# Nanobody variants against Synechocystis sll0451

The surface covered by this nanobody on UPF0039 protein sll0451, from Synechocystis sp., ran from a helical face of mixed nonpolar and charged side chains, across a strand, to proline-containing loops that included the C-terminal tail. All structures and binding effects described here were computed, not measured.

Target sequence: MEINWSWQRFNDISGEAMHEMLALRQEVFVVEQGCLYLDADGLDKQSWHLFGRTNDQQLVAYARLNFPNTRYPEPSFGRVLTSKAIRGMGAGRKIVAACIQKSLREYPNLDLQISAQAHLTEFYAEFGFTKVGDPYDDHGIEHISMIFRVPPNG

Starting nanobody sequence: EVQLVESGGGLVQPGGSLTLSCAASGSDFEILYMAWYRQAPGKKRELVAGITSGLRTQYADSVKGRFTISRDNAKNSVYLQMNSLRAEDTAVYYCAVLDDDPSFEFHWGQGTLVTVSS

The two are predicted to dock like this:
């Protein structure tokens, strides 16, 4: 299955694409994962949105890359998801690569931060993210901050 | 198709030094990030060092002060100078790159073995 990827700013997202995005986020996070808190959390307007679509234009993959000084001083991505139809096909790794690529292009001098579910720390570590601080609870799910560092030469 | 050619692995005594090299070819896009990863037997692959096209560097804590990453943007080549080598550094070392290709792929080399043994 081929996935066609595009980045969009919030204001460039059509009403139909916005509906598809929110429906997929709700299906995965609310219905499947039981995340019973507000998914539209006020950060969508200050973010890049990654859409992964099949050739027949079905939305099957998504992530959100927040601008600097939105959730953190650093850019940060989250809402990483794939639909059931494409799970196990490596799309998650492409999403992480895409977020790193976008951050390096748009913010070449800034670290990239995430709040990762603790069971995914080894997955993100494969891409160069390192843990920061201690694990914490986020709505009943253990999380840890992780960072892809791009410091001045040390 | 991006191709990575690694070299410089080998057998070295503890306290010794090696330099790893990797040349990337076949990309029509800027190479935004180049890195060295390693995988010891029975362990997961881990980042050793990375470097951006702007020459910003990152290092695993276990290698800071002993390893130095550098790159030559004109040759699309990345180098890892490994000093004060320890038995724990024994692993297959992999070159990895992330270019600006909208296919969103990390590209991986075949690996070069580094063995640190008396």
């Amino acid at each position: 299955m081929e996935i066609n990827w595009s980045w969009q700013r919030f204001n460039d997202i059509s009403g139909e694409a916005m509906h598809e995005m929110l429906a997929l986020r709700q299906e995965v996070f609310v219905v499947e994962q039981g995340c019973l808190y507000l998914d539209a959390d006020g950060l969508d307007k200050q973010s890049w949105h990654l859409f992964g679509r099949t050739n027949d234009q079905q939305l099957v993959a998504y992530a959100r890359l927040n601008f600097p000084n939105t959730r953190y001083p650093e850019p940060s991505f989250g809402r990483v998801l794939t639909s059931k139809a494409i799970r196990g096909m490596g799309a998650g790794r492409k999403i992480v690569a895409a977020c790193i690529q976008k951050s390096l292009r748009e913010y070449p001098n800034l670290d990239l931060q995430i709040s990762a579910q603790a069971h995914l720390t080894e997955f993100y570590a494969e891409f160069g993210f390192t843990k920061v601080g201690d694990p914490y609870d986020d709505h009943g799910i253990e999380h840890i901050s992780m960072i892809f560092r791009v410091p001045p030469n040390g | 198709e991006v191709q990575l050619v690694e070299s410089g692995g080998g057998l070295v005594q503890p306290g010794g030094s090696l330099t790893l090299s990797c040349a990337a070819s076949g990309s029509d896009f800027e190479i935004l990030y180049m890195a060295w990863y390693r995988q010891a037997p029975g362990k997961k692959r881990e980042l050793v060092a990375g470097i951006t096209s702007g020459l910003r560097t990152q290092y695993a804590d276990s290698v800071k002060g002993r390893f130095t990453i550098s790159r030559d943007n004109a040759k699309n080549s990345v180098y890892l100078q490994m000093n004060s080598l320890r038995a724990e550094d024994t692993a297959v070392y992999y070159c990895a790159v992330l270019d600006d290709d909208p296919s969103f792929e990390f590209h991986w080399g075949q690996g070069t073995l580094v063995t640190v043994s008396s």

Numbering is sequential along each chain and follows no antibody scheme. In the starting model, the binder's CDR3 lay along the target helix bearing Lys94, Gln101 and Arg105, CDR1 met target Gln101, Leu104 and Phe148, and CDR2 reached target Asn109 and the tail. Each step applied one or more swaps to the incumbent, the best binder so far.

Step 1. Asp99Leu and Pro102Asn, both in CDR3, left predicted binding essentially unchanged, and the starting design stayed the incumbent. Binder residue 99 hydrogen-bonded to target Gln101 through its backbone, which leucine could do as well as aspartate. Binder Pro102 had only grazed target Trp5, and asparagine found no lasting partner. Contacts elsewhere were both gained and lost.

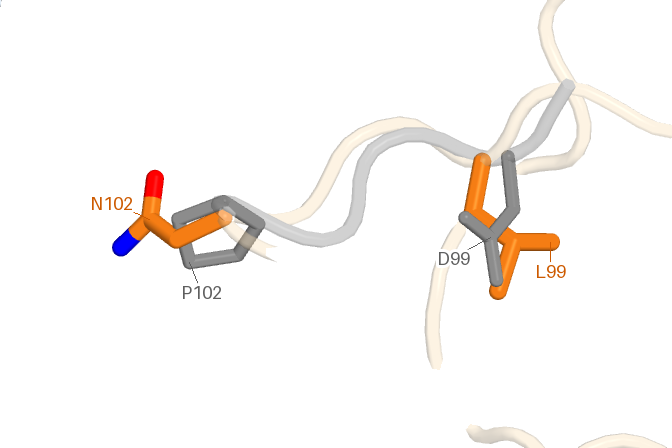
Asp99Leu and Pro102Asn are shown with old side chains gray and new ones orange; target residues, blue in close-ups, are too distant to appear here. The close-ups each come from a single predicted structure, whose polar contacts are dashed; the text counts only contacts that most of the models share.

Step 2. Tyr33Met in CDR1 and Arg56Met in CDR2 had a strongly negative predicted effect. Binder Tyr33 had rested against target Phe148, while binder Arg56 had hydrogen-bonded to target Asn109 and the Val150 backbone. Methionine offers neither an aromatic ring nor arginine's hydrogen-bond donors. The variant could not be placed reliably, and the swaps' effects could not be separated.

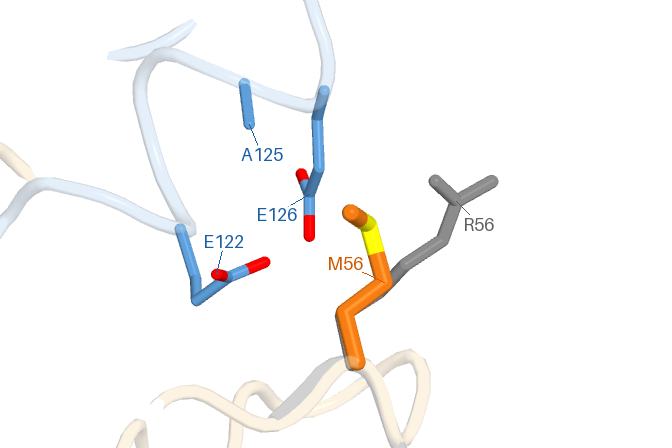
Arg56Met is shown near target Glu122, Ala125 and Glu126, with the old binder laid onto the new pose.

Step 3. With Leu32Gln in CDR1 and Ser103Gln in CDR3, predicted affinity was much lower. Binder Leu32 had lain against target Gln101 and Leu104, and the backbone of binder Ser103 had hydrogen-bonded to target Lys94. Losing a nonpolar contact may have mattered, but no trustworthy arrangement emerged to support that reading.

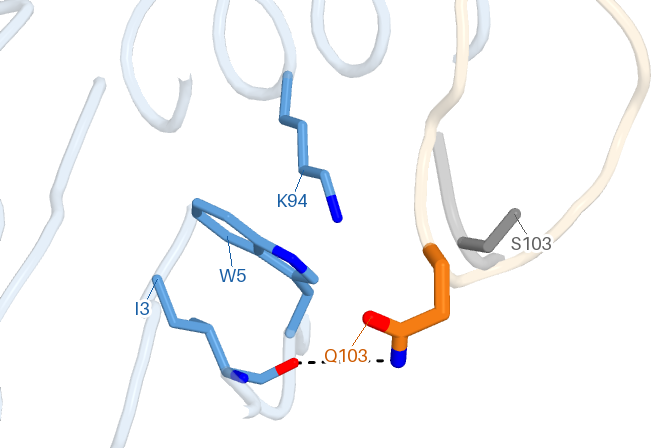
Ser103Gln is shown with target Ile3, Trp5 and Lys94.

Step 4. Ser53Trp in CDR2 underperformed badly in silico. The serine had no stable partner, and the tryptophan only brushed target Leu104 and Pro108. A large ring left mostly unburied may have contributed little, but the contacts did not explain so large a drop.

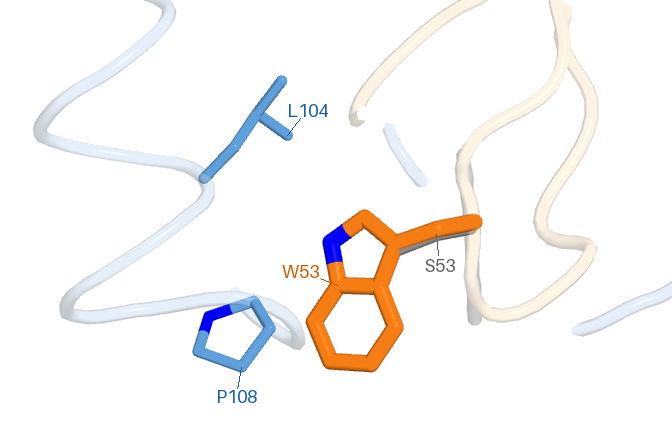
Ser53Trp is shown with target Leu104 and Pro108.

Step 5. Arg56Trp was computed to be highly unfavorable. The ring still lay against target Asn109, Pro151 and Pro152, but the hydrogen bonds to target Asn109 and Val150 disappeared, as did the one from binder Gln58 to the target's Arg149 backbone. Bulk apparently could not replace polar bonding along the tail.

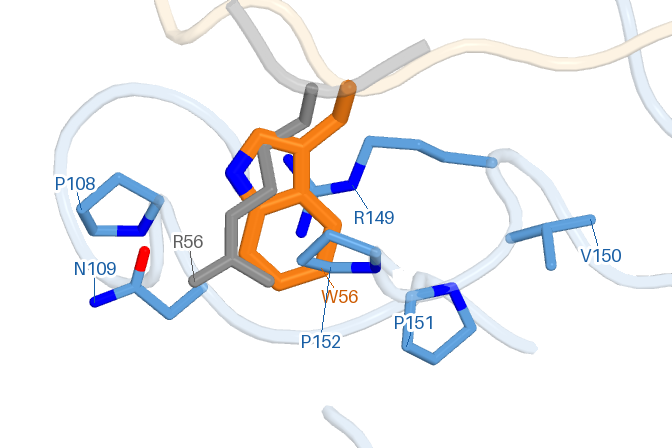
Arg56Trp is shown with target Asn109, Arg149, Val150, Pro151 and Pro152.

Step 6. Asp28Ile in CDR1, with Asp99Leu and Phe104Pro in CDR3, improved predicted binding, and all three were carried forward. Binder residue 28 had no consistent contact before or after, and residue 99 kept its backbone bond. Binder Phe104 had touched target Trp5, Leu50, Ala98 and Gln101, whereas proline sat against Trp5, Ala97 and Ala98. Its compact ring may suit the small alanines and stiffen the loop, although binder Ser103 lost its bond to target Lys94. No single swap could be credited.

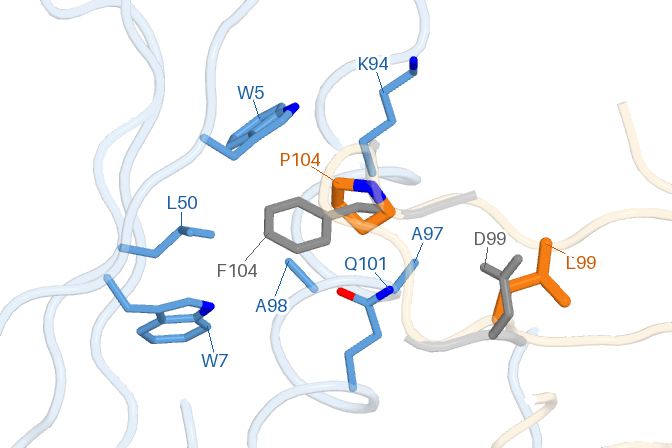
Phe104Pro and Asp99Leu are shown with target Trp5, Leu50, Ala97, Ala98 and Gln101.

Step 7. Ser53Trp and Leu55Phe, both in CDR2, reduced predicted binding. The tryptophan found no steady partner, and the phenylalanine preserved a backbone hydrogen bond to target Asn153. The contacts gave no clear cause for the decline.

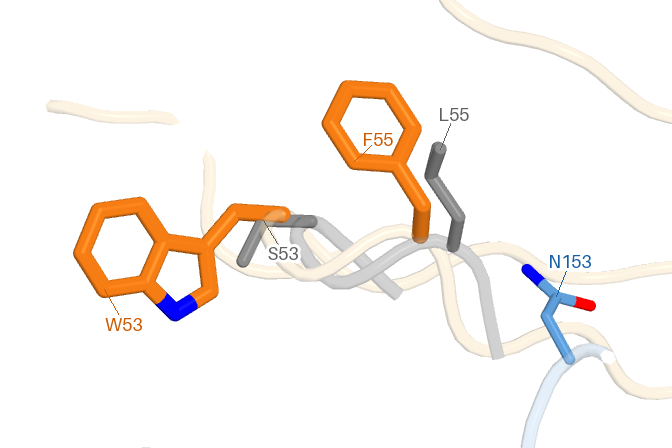
Leu55Phe and Ser53Trp are shown with target Asn153.

Step 8. Gly54Val with Leu55Phe outperformed the incumbent in silico and replaced it. Where glycine had offered no side chain, valine settled against target Pro108, and binder Thr52 gained contact with target Val150. Binder Phe55 merely skimmed target Asn153, without the earlier backbone bond. The added nonpolar packing was a plausible cause, though neither swap was tried alone.

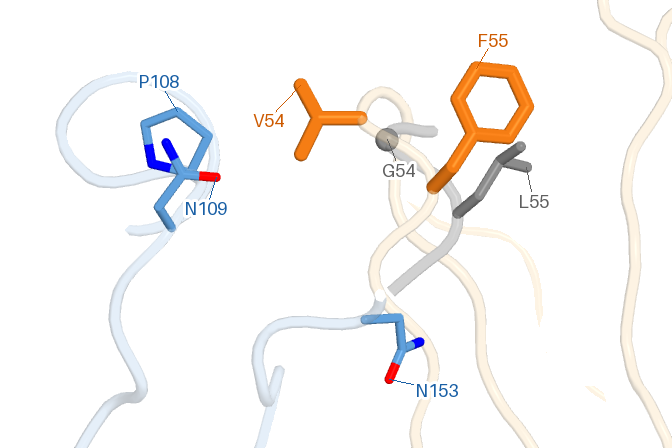
Gly54Val and Leu55Phe are shown with target Pro108, Asn109 and Asn153.

Step 9. For Pro104Tyr, the predicted effect was strongly negative. Tyrosine reached target Trp5, Lys94, Ala98 and Gln101 but gave up Ala97. Despite new hydrogen bonds elsewhere, binder Glu105 lost its salt bridge to target Lys94, and binder Val54 left target Pro108. The larger ring may have shifted how the nanobody sat.

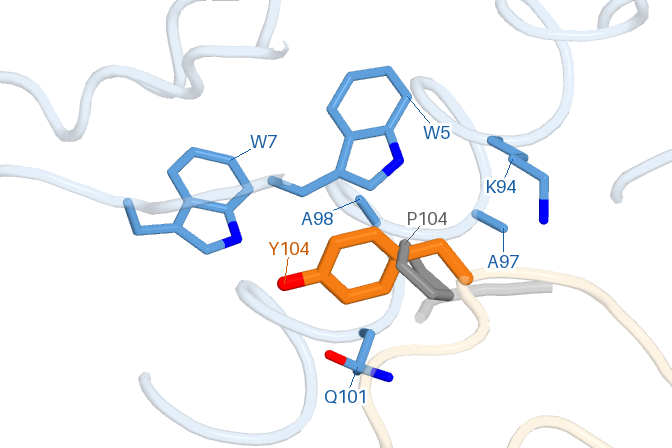
Pro104Tyr is shown with target Trp5, Lys94, Ala97, Ala98 and Gln101.

Step 10. Pro104Glu gave far lower predicted affinity. Glutamate made a backbone hydrogen bond to target Gln101 but lost proline's packing against target Trp5, Ala97 and Ala98. A carboxylate is costly to bury and probably suited this nonpolar patch poorly.

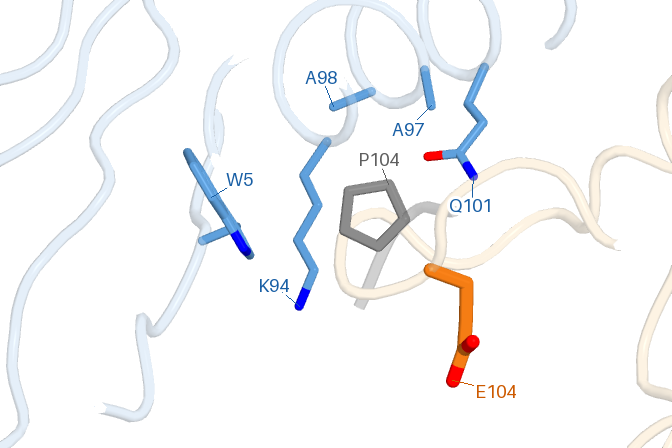
Pro104Glu is shown with target Trp5, Ala97, Ala98 and Gln101.

Step 11. Tyr33Val sharply reduced predicted binding. In the incumbent, the tyrosine spanned target Leu104 and Phe148, and with valine the complex had no dependable geometry. A short, branched side chain was presumably unable to bridge those residues, despite being hydrophobic.

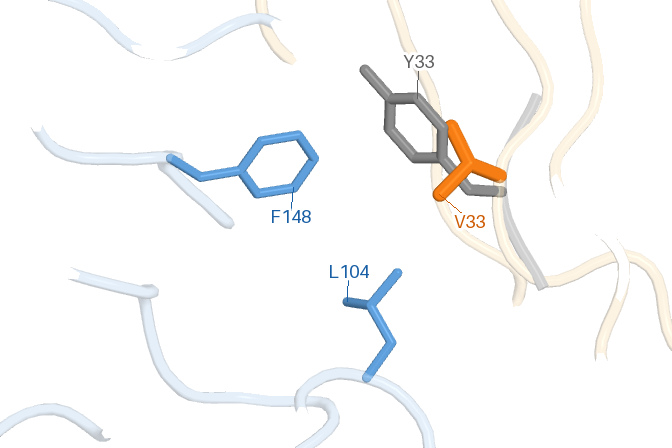
Tyr33Val is shown with target Leu104 and Phe148.

Step 12. Ser53Trp was computed to be slightly favorable and was carried forward. The tryptophan now hydrogen-bonded to the backbone of target Leu104 and leaned on Pro108. Binder Thr52 moved from target Val150 to Leu104, and binder Arg56 added a bond to the target's Asn109 backbone. Binder Val54, absent in steps 4 and 7, may have shaped the loop so that the ring could seat.

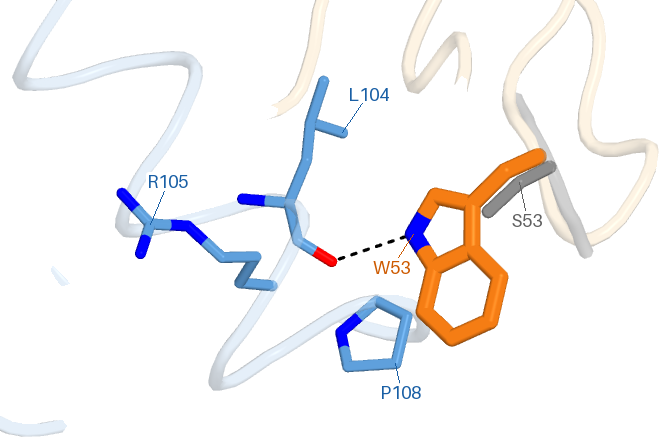
Ser53Trp is shown with target Leu104, Arg105 and Pro108.

Step 13. Val54Lys underperformed the incumbent in silico. Lysine still touched target Pro108, while target Arg105 gained a salt bridge with binder Glu30 and lost its packing with binder Asp100. A flexible, charged chain may have covered the proline less well than valine, but the contacts were inconclusive.

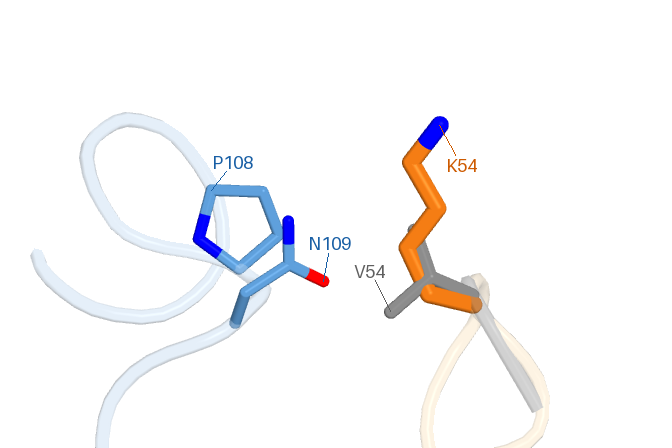
Val54Lys is shown with target Pro108 and Asn109.

Step 14. After Arg56Phe and Thr57Gln, predicted affinity was much lower. Binder Thr57 had made only glancing contact with target Pro151 and Asn153, whereas binder Arg56 had supplied hydrogen bonds that a phenyl ring cannot. The new placement was unreliable, but step 5 made loss of the arginine the likelier cause.

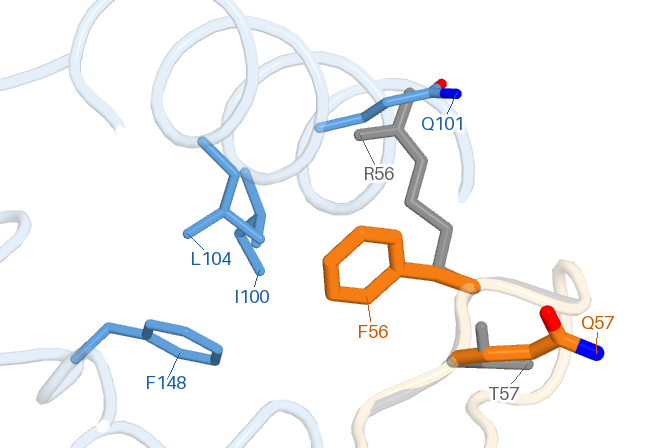
Arg56Phe and Thr57Gln are shown near target Ile100, Gln101, Leu104 and Phe148, with the old binder laid onto the new pose.

Step 15. Gln58Trp in CDR2 had a large negative predicted effect. Glutamine had lain against target Phe148 and hydrogen-bonded to the Arg149 backbone; tryptophan traded both for packing against target Thr130 and Arg149. Binder Tyr33 and Arg56 also lost contacts, suggesting that the ring disturbed its neighbors.

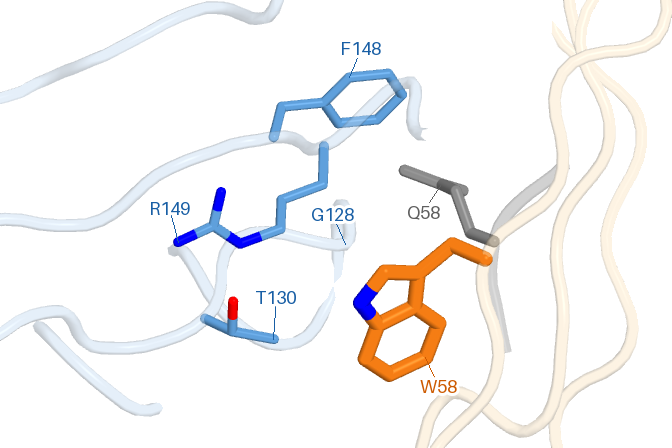
Gln58Trp is shown with target Gly128, Thr130, Phe148 and Arg149.

The best design overall came from step 12 and carried Asp28Ile, Ser53Trp, Gly54Val, Leu55Phe, Asp99Leu and Phe104Pro. It far outperformed the start in silico, and its interface was predicted with confidence.

Final nanobody sequence: EVQLVESGGGLVQPGGSLTLSCAASGSIFEILYMAWYRQAPGKKRELVAGITWVFRTQYADSVKGRFTISRDNAKNSVYLQMNSLRAEDTAVYYCAVLLDDPSPEFHWGQGTLVTVSS

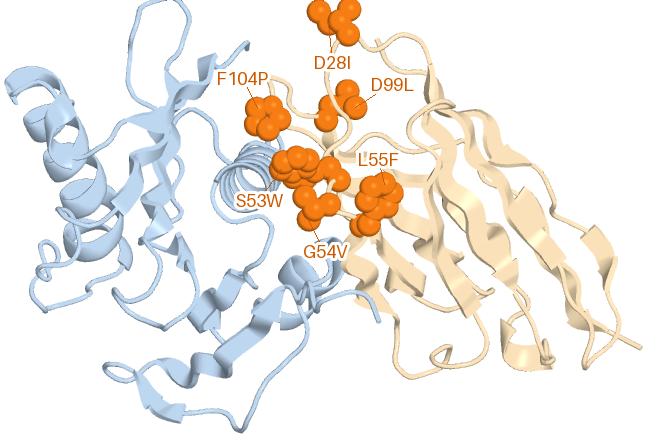
The final complex is shown with the target pale blue, the binder pale orange and the side chains that differ from the start as orange spheres.

For this target, the predictions favored a binder with tyrosine at position 33 to span target Leu104 and Phe148, and with arginine at 56 and glutamine at 58 to hydrogen-bond along the target's tail. They also favored compact nonpolar residues: proline at binder 104 against target Trp5, Ala97 and Ala98, and valine at binder 54 against target Pro108. Tryptophan at binder 53 helped slightly, and only once Val54 was present.

The final model also placed binder Leu32, Leu98 and Phe106 against the helical face, with salt bridges from binder Asp100 and Glu105 to target Arg105 and Lys94, respectively, though none of these positions was varied alone. On the binder, the predictions argued against a short side chain at 33, aromatic replacements at 56 or 58, lysine at 54, and tyrosine or glutamate at 104.